Student: The target is the ribosomal protein S18 acetylase RimI from Bacillaceae: MINKTILKASIQDSAEILKIQKLAYVSEAELEGNYEIEPLLQTVADVEDDFLESHILKLVWDGKIIGSVRAREINGTCHITKLMVHPDFQGKGFGKELMAAIENVFKGSRFELFTGSNSLKNINFYKNLGYAGYKKEKLPREDTVFLFMEKKEA

The starting design is a 67-residue minibinder: SLTKEEEEIIAKAREIGLEYVKKNGADKLPKRVFLKLKFELNGKTYEYDAVFEIKDDEAYPTWLLPR

Backbone model:
Amino acid sequence: MINKTILKASIQDSAEILKIQKLAYVSEAELEGNYEIEPLLQTVADVEDDFLESHILKLVWDGKIIGSVRAREINGTCHITKLMVHPDFQGKGFGKELMAAIENVFKGSRFELFTGSNSLKNINFYKNLGYAGYKKEKLPREDTVFLFMEKKEA
Amino acid sequence: SLTKEEEEIIAKAREIGLEYVKKNGADKLPKRVFLKLKFELNGKTYEYDAVFEIKDDEAYPTWLLPR
Repeated sequence: MINKTILKASIQDSAEILKIQKLAYVSEAELEGNYEIEPLLQTVADVEDDFLESHILKLVWDGKIIGSVRAREINGTCHITKLMVHPDFQGKGFGKELMAAIENVFKGSRFELFTGSNSLKNINFYKNLGYAGYKKEKLPREDTVFLFMEKKEA
Repeated sequence: SLTKEEEEIIAKAREIGLEYVKKNGADKLPKRVFLKLKFELNGKTYEYDAVFEIKDDEAYPTWLLPR
């Protein structure tokens, strides 16, 4: 709410972001019946490496990181990944705020993301933000079938 | 968590936001205001796209995104 701020994250935020990531992706792992999903396998060093090629935002509530999102722009397409909100803070519109913020950073881009094709909650969340599904596929080293969704900036 | 620098940036943004509210009148402003900020702290210049939430004659920075 009022004591929250979205800021650009930096590499020293990596461990705190990973802590939230490990909590936030449990529900996806349970849905897929698979705890070997990439977000749960990342190490602190992997998150640090993501700062080399990605713009990362943090949502800070009362001095603590409670959410994050990553994006990388390639050839006019901004690829958004790792949208997360701490489980205790979900259902409060914070994911929508993080998406609005990262889209503002890359205003004018085509936006692309993917989510588990069985996750109706996530699919509906992105549809309400103007995203539309356009293909399904497996990613390397993943058993999950993902729905790829896109949004063009007006 | 926030670094000391980030805390100072947020505090400065709140100061600028309060001045904006006083100048314009809280009851004449929308509940969310977009401002482009430029200021100096400790000899360094900062530029942000900022969104403020206006409540109780105060301005709370909800985004501070570097330009």

How does it sit on the target?

Tutor: All structures and outcomes here are model predictions, so experiments might show something different. The binder's third strand runs alongside a target strand: its Thr62 and Leu64 form backbone hydrogen bonds with target Ile6, and its Pro61 backbone bonds to target Thr5.

Binder Trp63 lies against target Ile6 and the helical residues Ala100, Ala101 and Asn104. Binder Leu64 covers target Thr5 and Leu7, binder Leu65 meets target Leu57 and Ala101, and binder Pro66 rests on target Lys8. The binder's N-terminus and first helix add contacts with target Thr5, Glu16, Lys58 and Val60. Each step is compared with the parent, meaning the best design so far.

Student: What does p.Arg32Gln/p.Pro61Val/p.Leu64Pro/p.Leu65Ile do?

Tutor: It comes out far behind in the prediction, with no reliable placement on the target. Proline lacks the amide hydrogen that binder Leu64 can offer target Ile6, so disrupted strand pairing is plausible, although the four mutations cannot be separated.

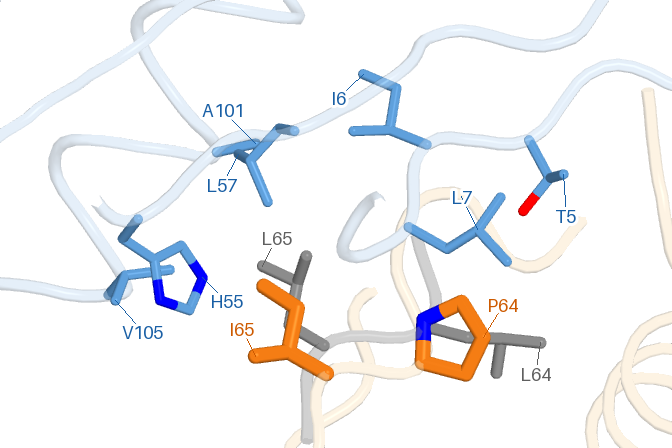
Mutations p.Leu64Pro/p.Leu65Ile near target Thr5, Ile6, Leu7 and Leu57, with old side chains gray, new ones orange and target residues blue. These views use one predicted model apiece and draw its polar contacts as dashes; some don't hold up in repeat predictions, and the text doesn't count them.

Student: And p.Ile10His, in the first helix?

Tutor: Predicted binding is reduced. Isoleucine leans on target Thr5, and histidine keeps that contact while adding a hydrogen bond to it. The contacts alone do not explain the loss, though partly burying a polar ring may cost more than the bond returns.

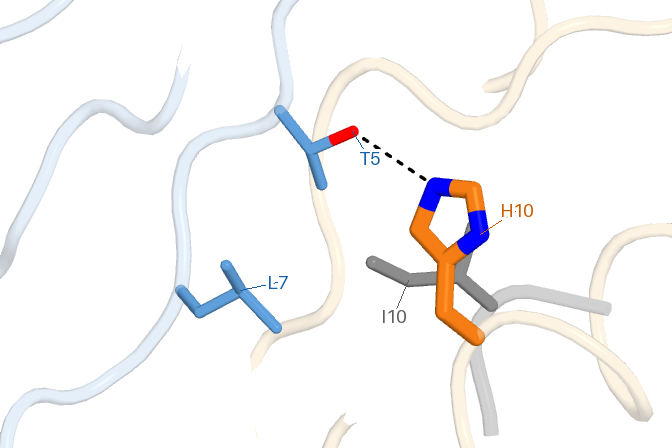
Mutation p.Ile10His beside target Thr5 and Leu7.

Student: How does p.Leu64Trp fare on the third strand?

Tutor: It is a much poorer predicted binder. Tryptophan keeps the backbone bond with target Ile6 and the contact with target Leu7, but hydrogen-bonds to target Thr5 where leucine packs against it. Binder Trp63 also loses target Ala100, suggesting that the bulky ring shifts the neighboring fit.

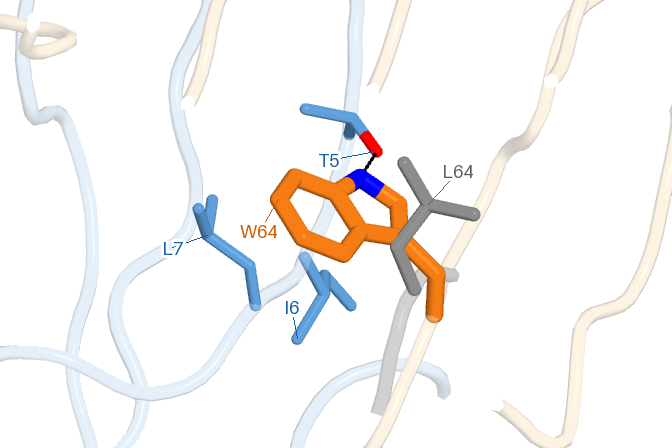
Mutation p.Leu64Trp with target Thr5, Ile6 and Leu7.

Student: What about p.Thr62Gln?

Tutor: This step comes out ahead in the prediction and becomes the parent. The backbone bond with target Ile6 stays, while the longer side chain reaches target Lys4 and the backbone of target Ile2 with hydrogen bonds. Target Glu97 also gains a salt bridge from binder Arg32 and a hydrogen bond from binder Trp63. Together these may outweigh the new closeness of that arginine to the positively charged target Lys4.

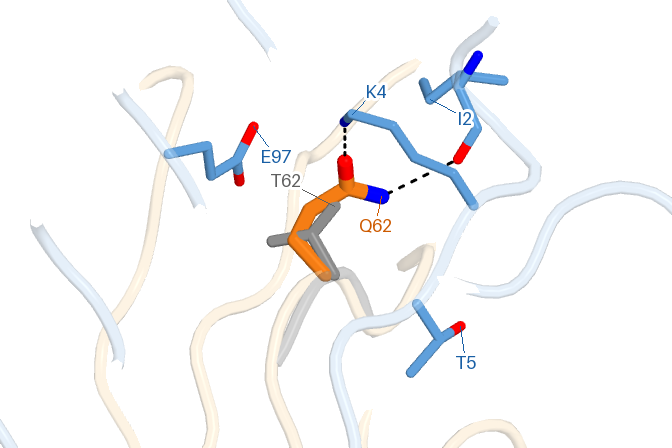
Mutation p.Thr62Gln among target Ile2, Lys4, Thr5 and Glu97.

Student: What happens with p.Leu65Met?

Tutor: It is computed to be unfavorable. Methionine keeps target Leu57 and reaches target Ile6, Leu7 and Val105, but gives up target Ala101. Binder Glu53 and Gln62 also lose their contacts with target Ile2. Branched leucine probably fits more snugly than a flexible chain, even one that touches more neighbors.

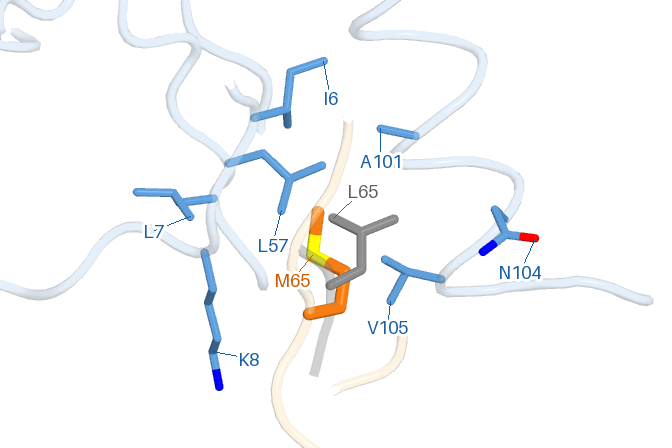
Mutation p.Leu65Met with target Ile6, Leu7, Leu57, Ala101 and Val105.

Student: And p.Leu65Tyr at the same position?

Tutor: Predicted binding is greatly reduced. Tyrosine lies against target Lys8, Leu57 and Val105 and hydrogen-bonds to target His55, yet it too leaves target Ala101. Some binder contacts with target Ile2 and Lys58 also disappear. The ring may be too large to settle where leucine does.

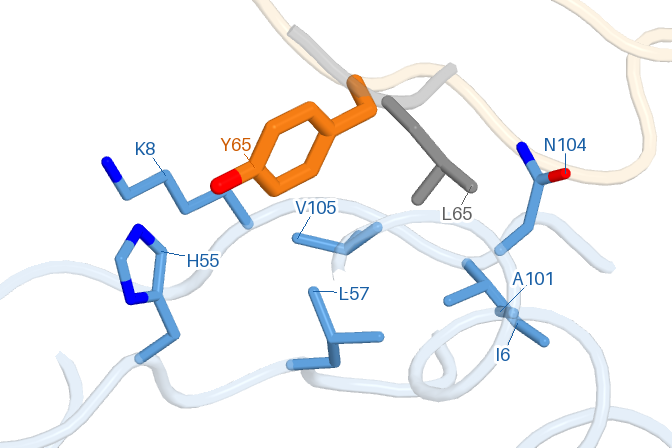
Mutation p.Leu65Tyr near target Lys8, His55, Leu57, Ala101 and Val105.

Student: How does p.Glu6Lys/p.Ile10Met/p.Glu53Lys/p.Leu65Pro compare?

Tutor: It is expected to be a far weaker binder, and no dependable complex emerges. In the parent, binder Glu6 forms a salt bridge with target Lys58, which a lysine could turn into repulsion. Proline at binder position 65 could also distort the pairing strand. Neither explanation is tested alone.

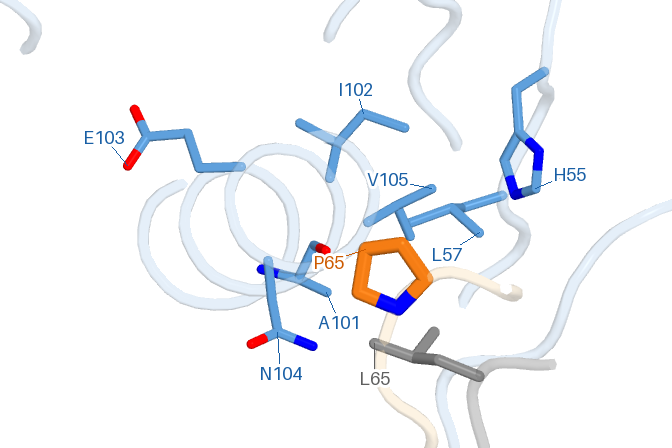
Mutation p.Leu65Pro, overlaid on the parent's pose, near target Leu57, Ala101 and Val105.

Student: What of p.Leu2Val/p.Pro61Thr/p.Gln62His/p.Leu64Glu?

Tutor: The combination is computed to be strongly unfavorable, leaving the binder's position uncertain. It replaces the hydrogen-bonding glutamine and puts a charge where binder Leu64 covers target Thr5 and Leu7. Burying that charge could be costly, but the other mutations may contribute.

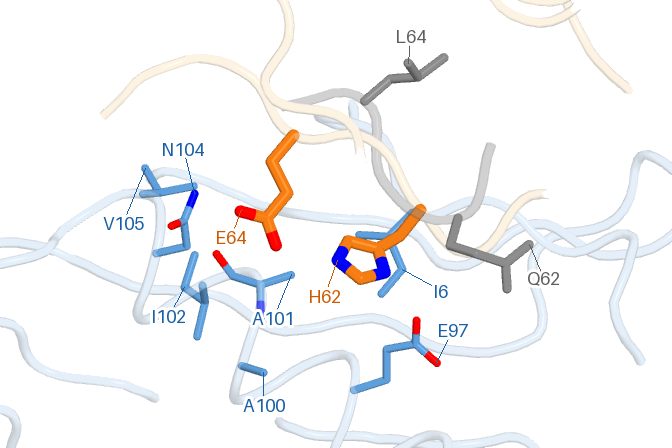
Mutations p.Gln62His/p.Leu64Glu, overlaid on the parent's pose, with target Ile6, Glu97 and Ala101.

Student: And p.Leu2Glu/p.Arg32Gln/p.Asp49Ser/p.Pro66Lys?

Tutor: This falls far behind in the prediction, without a trustworthy pose. In the parent, binder Leu2 touches target Val60, binder Arg32 pairs with target Glu97, and binder Pro66 meets target Lys8. Changing the chemistry of all these outlying contacts together may remove too much support.

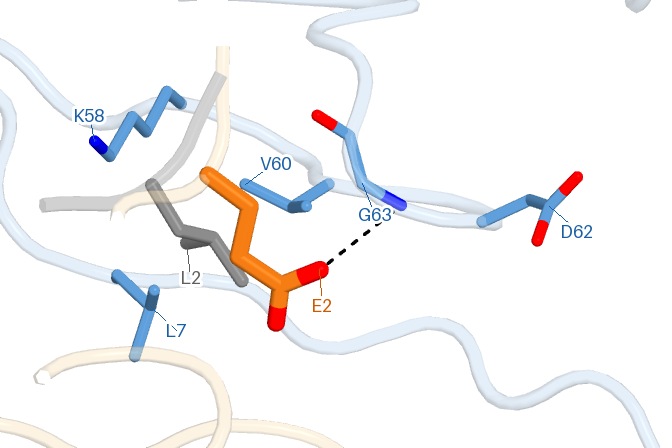
Mutation p.Leu2Glu near target Leu7, Lys58 and Val60.

Student: What does p.Trp63Met do?

Tutor: Predicted binding is sharply reduced. Methionine still touches target Ile6, Glu97 and Ala101, but no longer target Ala100 or Asn104, and binder Leu64 loses target Leu7. The broad indole seems to span the target's strand and helix in a way that a slender chain cannot.

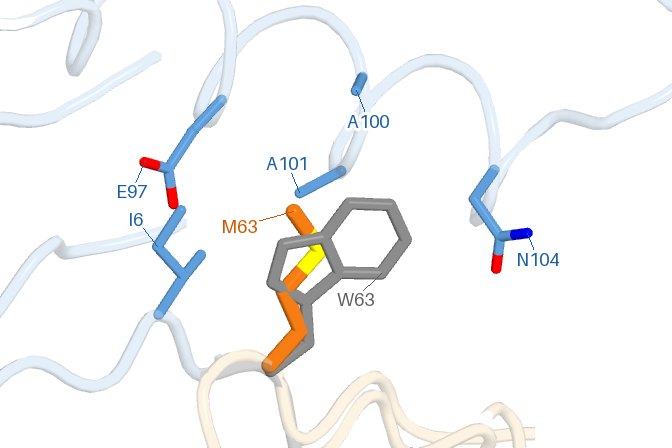
Mutation p.Trp63Met with target Ile6, Glu97, Ala100, Ala101 and Asn104.

Student: How about p.Ser1Gly/p.Arg32Glu/p.Leu65Gln/p.Pro66Val?

Tutor: That is a far poorer predicted binder. Glycine keeps the N-terminal backbone bonds and adds one to target Gly63. However, the salt bridge to target Glu97 goes, the new valine makes no lasting contact, and glutamine only grazes target His55 and Val105 in place of leucine's packing. The combined losses presumably outweigh the added bond.

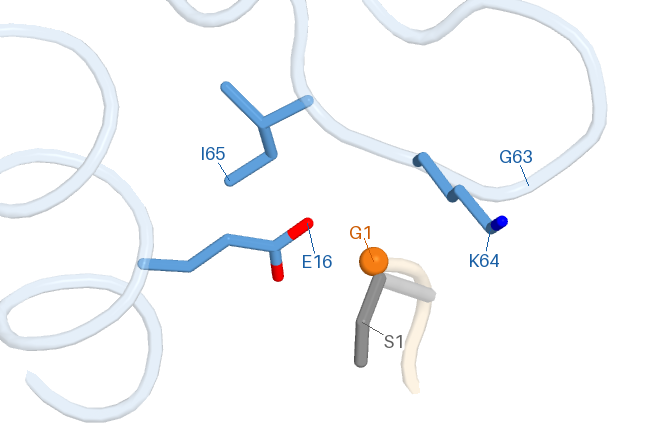
Mutation p.Ser1Gly beside target Glu16 and Gly63.

Student: What comes of p.Phe34Asn/p.Val51Ser/p.Asp57Gly/p.Gln62Ile?

Tutor: Predicted binding is improved, and all four mutations pass into the new parent. Binder positions 34, 51 and 57 have no persistent target contact before or after. Isoleucine keeps the backbone bond with target Ile6 but gives up glutamine's side-chain bonds.

Elsewhere, binder Glu6 gains target Leu7, binder Leu65 gains target Asn104, and binder Arg32 no longer sits close to target Lys4, while binder Glu53 and Lys55 leave target Ile2. Isoleucine's preference for strands might help, but no single mutation can take the credit.

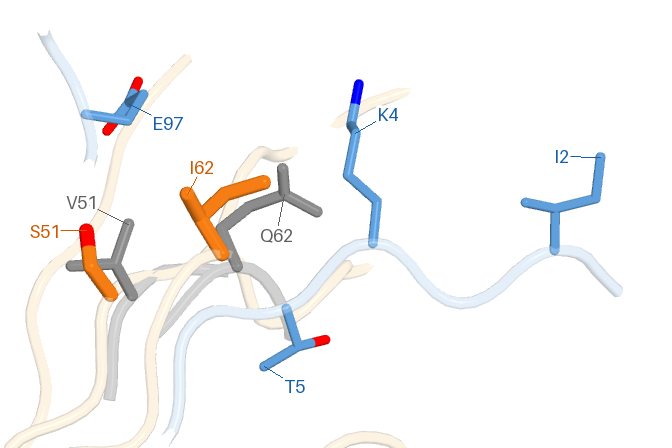
Mutations p.Val51Ser/p.Gln62Ile with target Ile2, Lys4, Thr5 and Glu97.

Student: And p.Ile62Met on that parent?

Tutor: Predicted binding is essentially unchanged, so isoleucine stays. Methionine adds packing against target Lys4 and preserves the backbone bond with target Ile6. The position appears to accept quite different side chains while the strands remain paired.

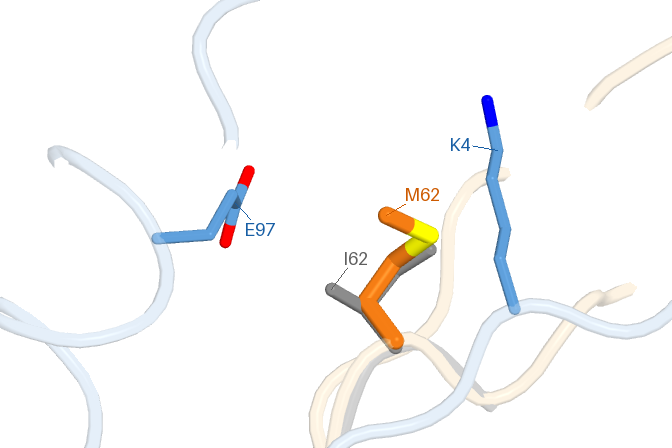
Mutation p.Ile62Met near target Lys4 and Glu97.

Student: What about p.Ser1Pro/p.Leu2Phe/p.Asp49Met/p.Leu65Phe?

Tutor: It is expected to be a much weaker binder, with no convincing docked arrangement. Phenylalanine may crowd the site of binder Leu65, as tyrosine seems to, and the N-terminal mutations could disturb contacts with target Glu16, Lys58 and Val60. Their separate effects are unknown.

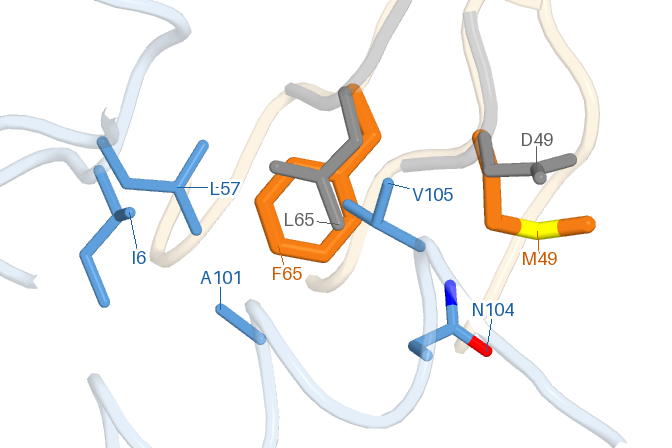
Mutations p.Asp49Met/p.Leu65Phe with target Leu57, Ala101, Asn104 and Val105.

Student: How does p.Ser1Lys/p.Leu2Ile/p.Leu65Thr/p.Pro66Trp fare?

Tutor: It comes out behind in the prediction. Threonine hydrogen-bonds to target Asn104 and keeps target Val105, but loses target Leu57 and Ala101. Tryptophan rests on target Lys8 as proline does, and the new lysine lacks serine's backbone bond to target Lys58. Gains may soften these losses: the new isoleucine forms a backbone bond with target Gly63, and binder Asp49 forms a salt bridge with target Lys107.

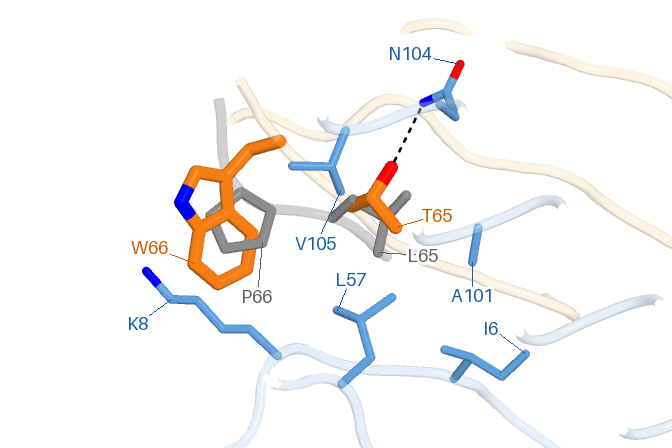
Mutations p.Leu65Thr/p.Pro66Trp near target Lys8, Leu57, Ala101 and Asn104.

Student: And p.Leu2Val/p.Leu64Val/p.Leu65Glu/p.Pro66Ile?

Tutor: This step is computed to be highly unfavorable. Binder Val2 still meets target Val60, and binder Val64 keeps the backbone pairing but no longer covers target Thr5 and Leu7. Glutamate retains only target Val105 among leucine's partners, and isoleucine just brushes target Lys8. Strand pairing appears insufficient without the nonpolar packing around it.

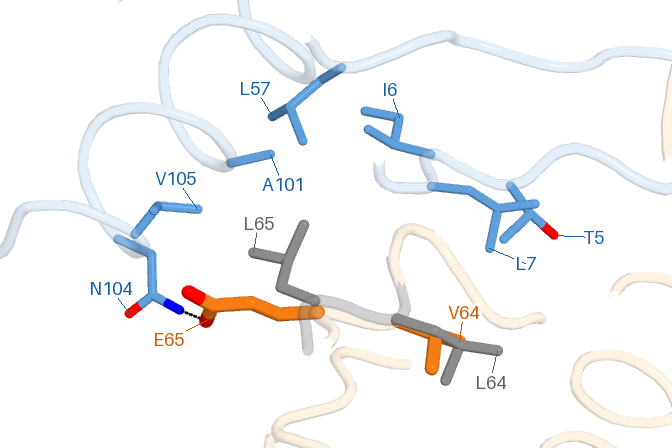
Mutations p.Leu64Val/p.Leu65Glu with target Thr5, Leu7, Leu57 and Val105.

Student: What does p.Leu64Gln do by itself?

Tutor: Predicted binding is greatly reduced. Glutamine stays paired with target Ile6 and hydrogen-bonds to target Thr5, but leucine's packing on target Thr5 and Leu7 is gone. Binder Pro61 also loses its bond to that threonine, and binder Arg32 its salt bridge. As with tryptophan here, a hydrogen bond seems a poor exchange for a close aliphatic fit.

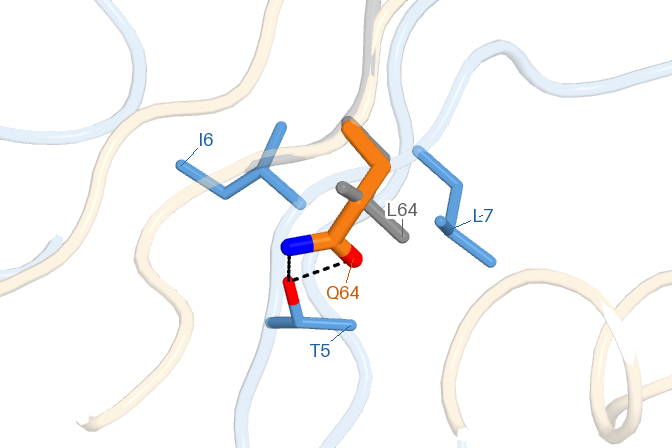
Mutation p.Leu64Gln beside target Thr5, Ile6 and Leu7.

Student: And p.Trp63Tyr?

Tutor: It is a poorer predicted binder. Tyrosine keeps target Ile6 and Ala101 but, like methionine, loses target Ala100 and Asn104. The drop is milder than methionine's, which hints that an aromatic ring partly substitutes, although the parents differ.

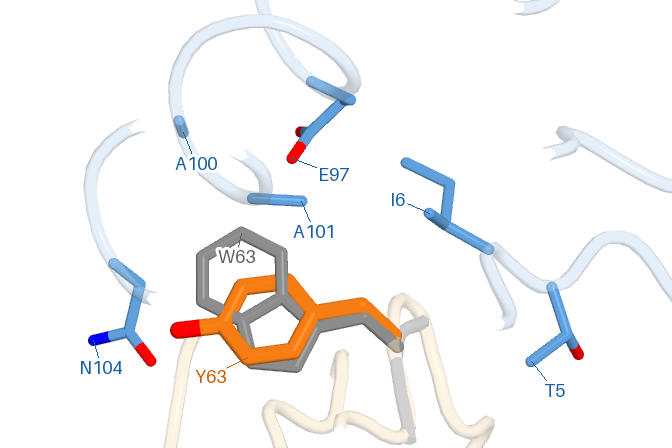
Mutation p.Trp63Tyr with target Ile6, Ala100, Ala101 and Asn104.

Student: Which design is best overall?

Tutor: It is the one carrying p.Phe34Asn/p.Val51Ser/p.Asp57Gly/p.Thr62Ile relative to the start. It comes out far ahead of the starting design in the prediction, with a confidently modelled interface.

Its sequence is: SLTKEEEEIIAKAREIGLEYVKKNGADKLPKRVNLKLKFELNGKTYEYDASFEIKDGEAYPIWLLPR

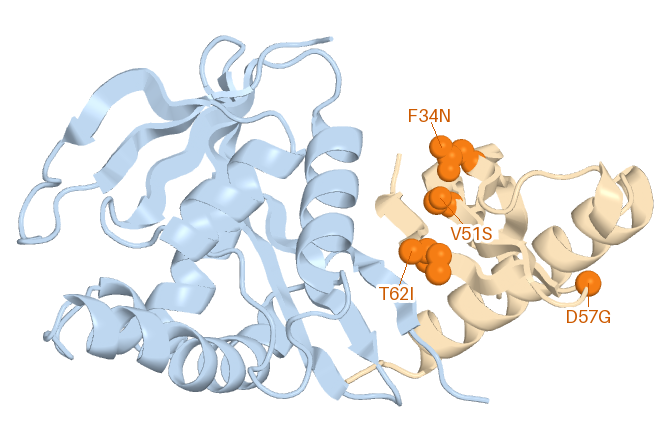
The whole final complex, with the target pale blue, the binder pale orange and side chains that differ from the start as orange spheres.

Student: What does this target want from a binder?

Tutor: The predictions favor a strand that pairs with target Ile6 through binder positions 62 and 64 and carries closely fitting nonpolar side chains. Binder Trp63 supplies a broad ring reaching target Ala100 and Asn104, binder Leu64 covers target Thr5 and Leu7, and binder Leu65 fits between target Leu57 and Ala101. Binder position 62 is more permissive: glutamine is favored over threonine, and isoleucine and methionine fare alike.

Around that core, the best design keeps binder Ser1, Leu2 and Pro66 in contact, with salt bridges from binder Glu6 and Arg32 to target Lys58 and Glu97, though their individual worth is not isolated. The predictions argue against shrinking the tryptophan or exchanging either strand leucine for a bulkier, more flexible or polar residue, even when a new hydrogen bond appears. Proline and acidic residues in place of those leucines also look best avoided, on the less direct evidence of combined mutations.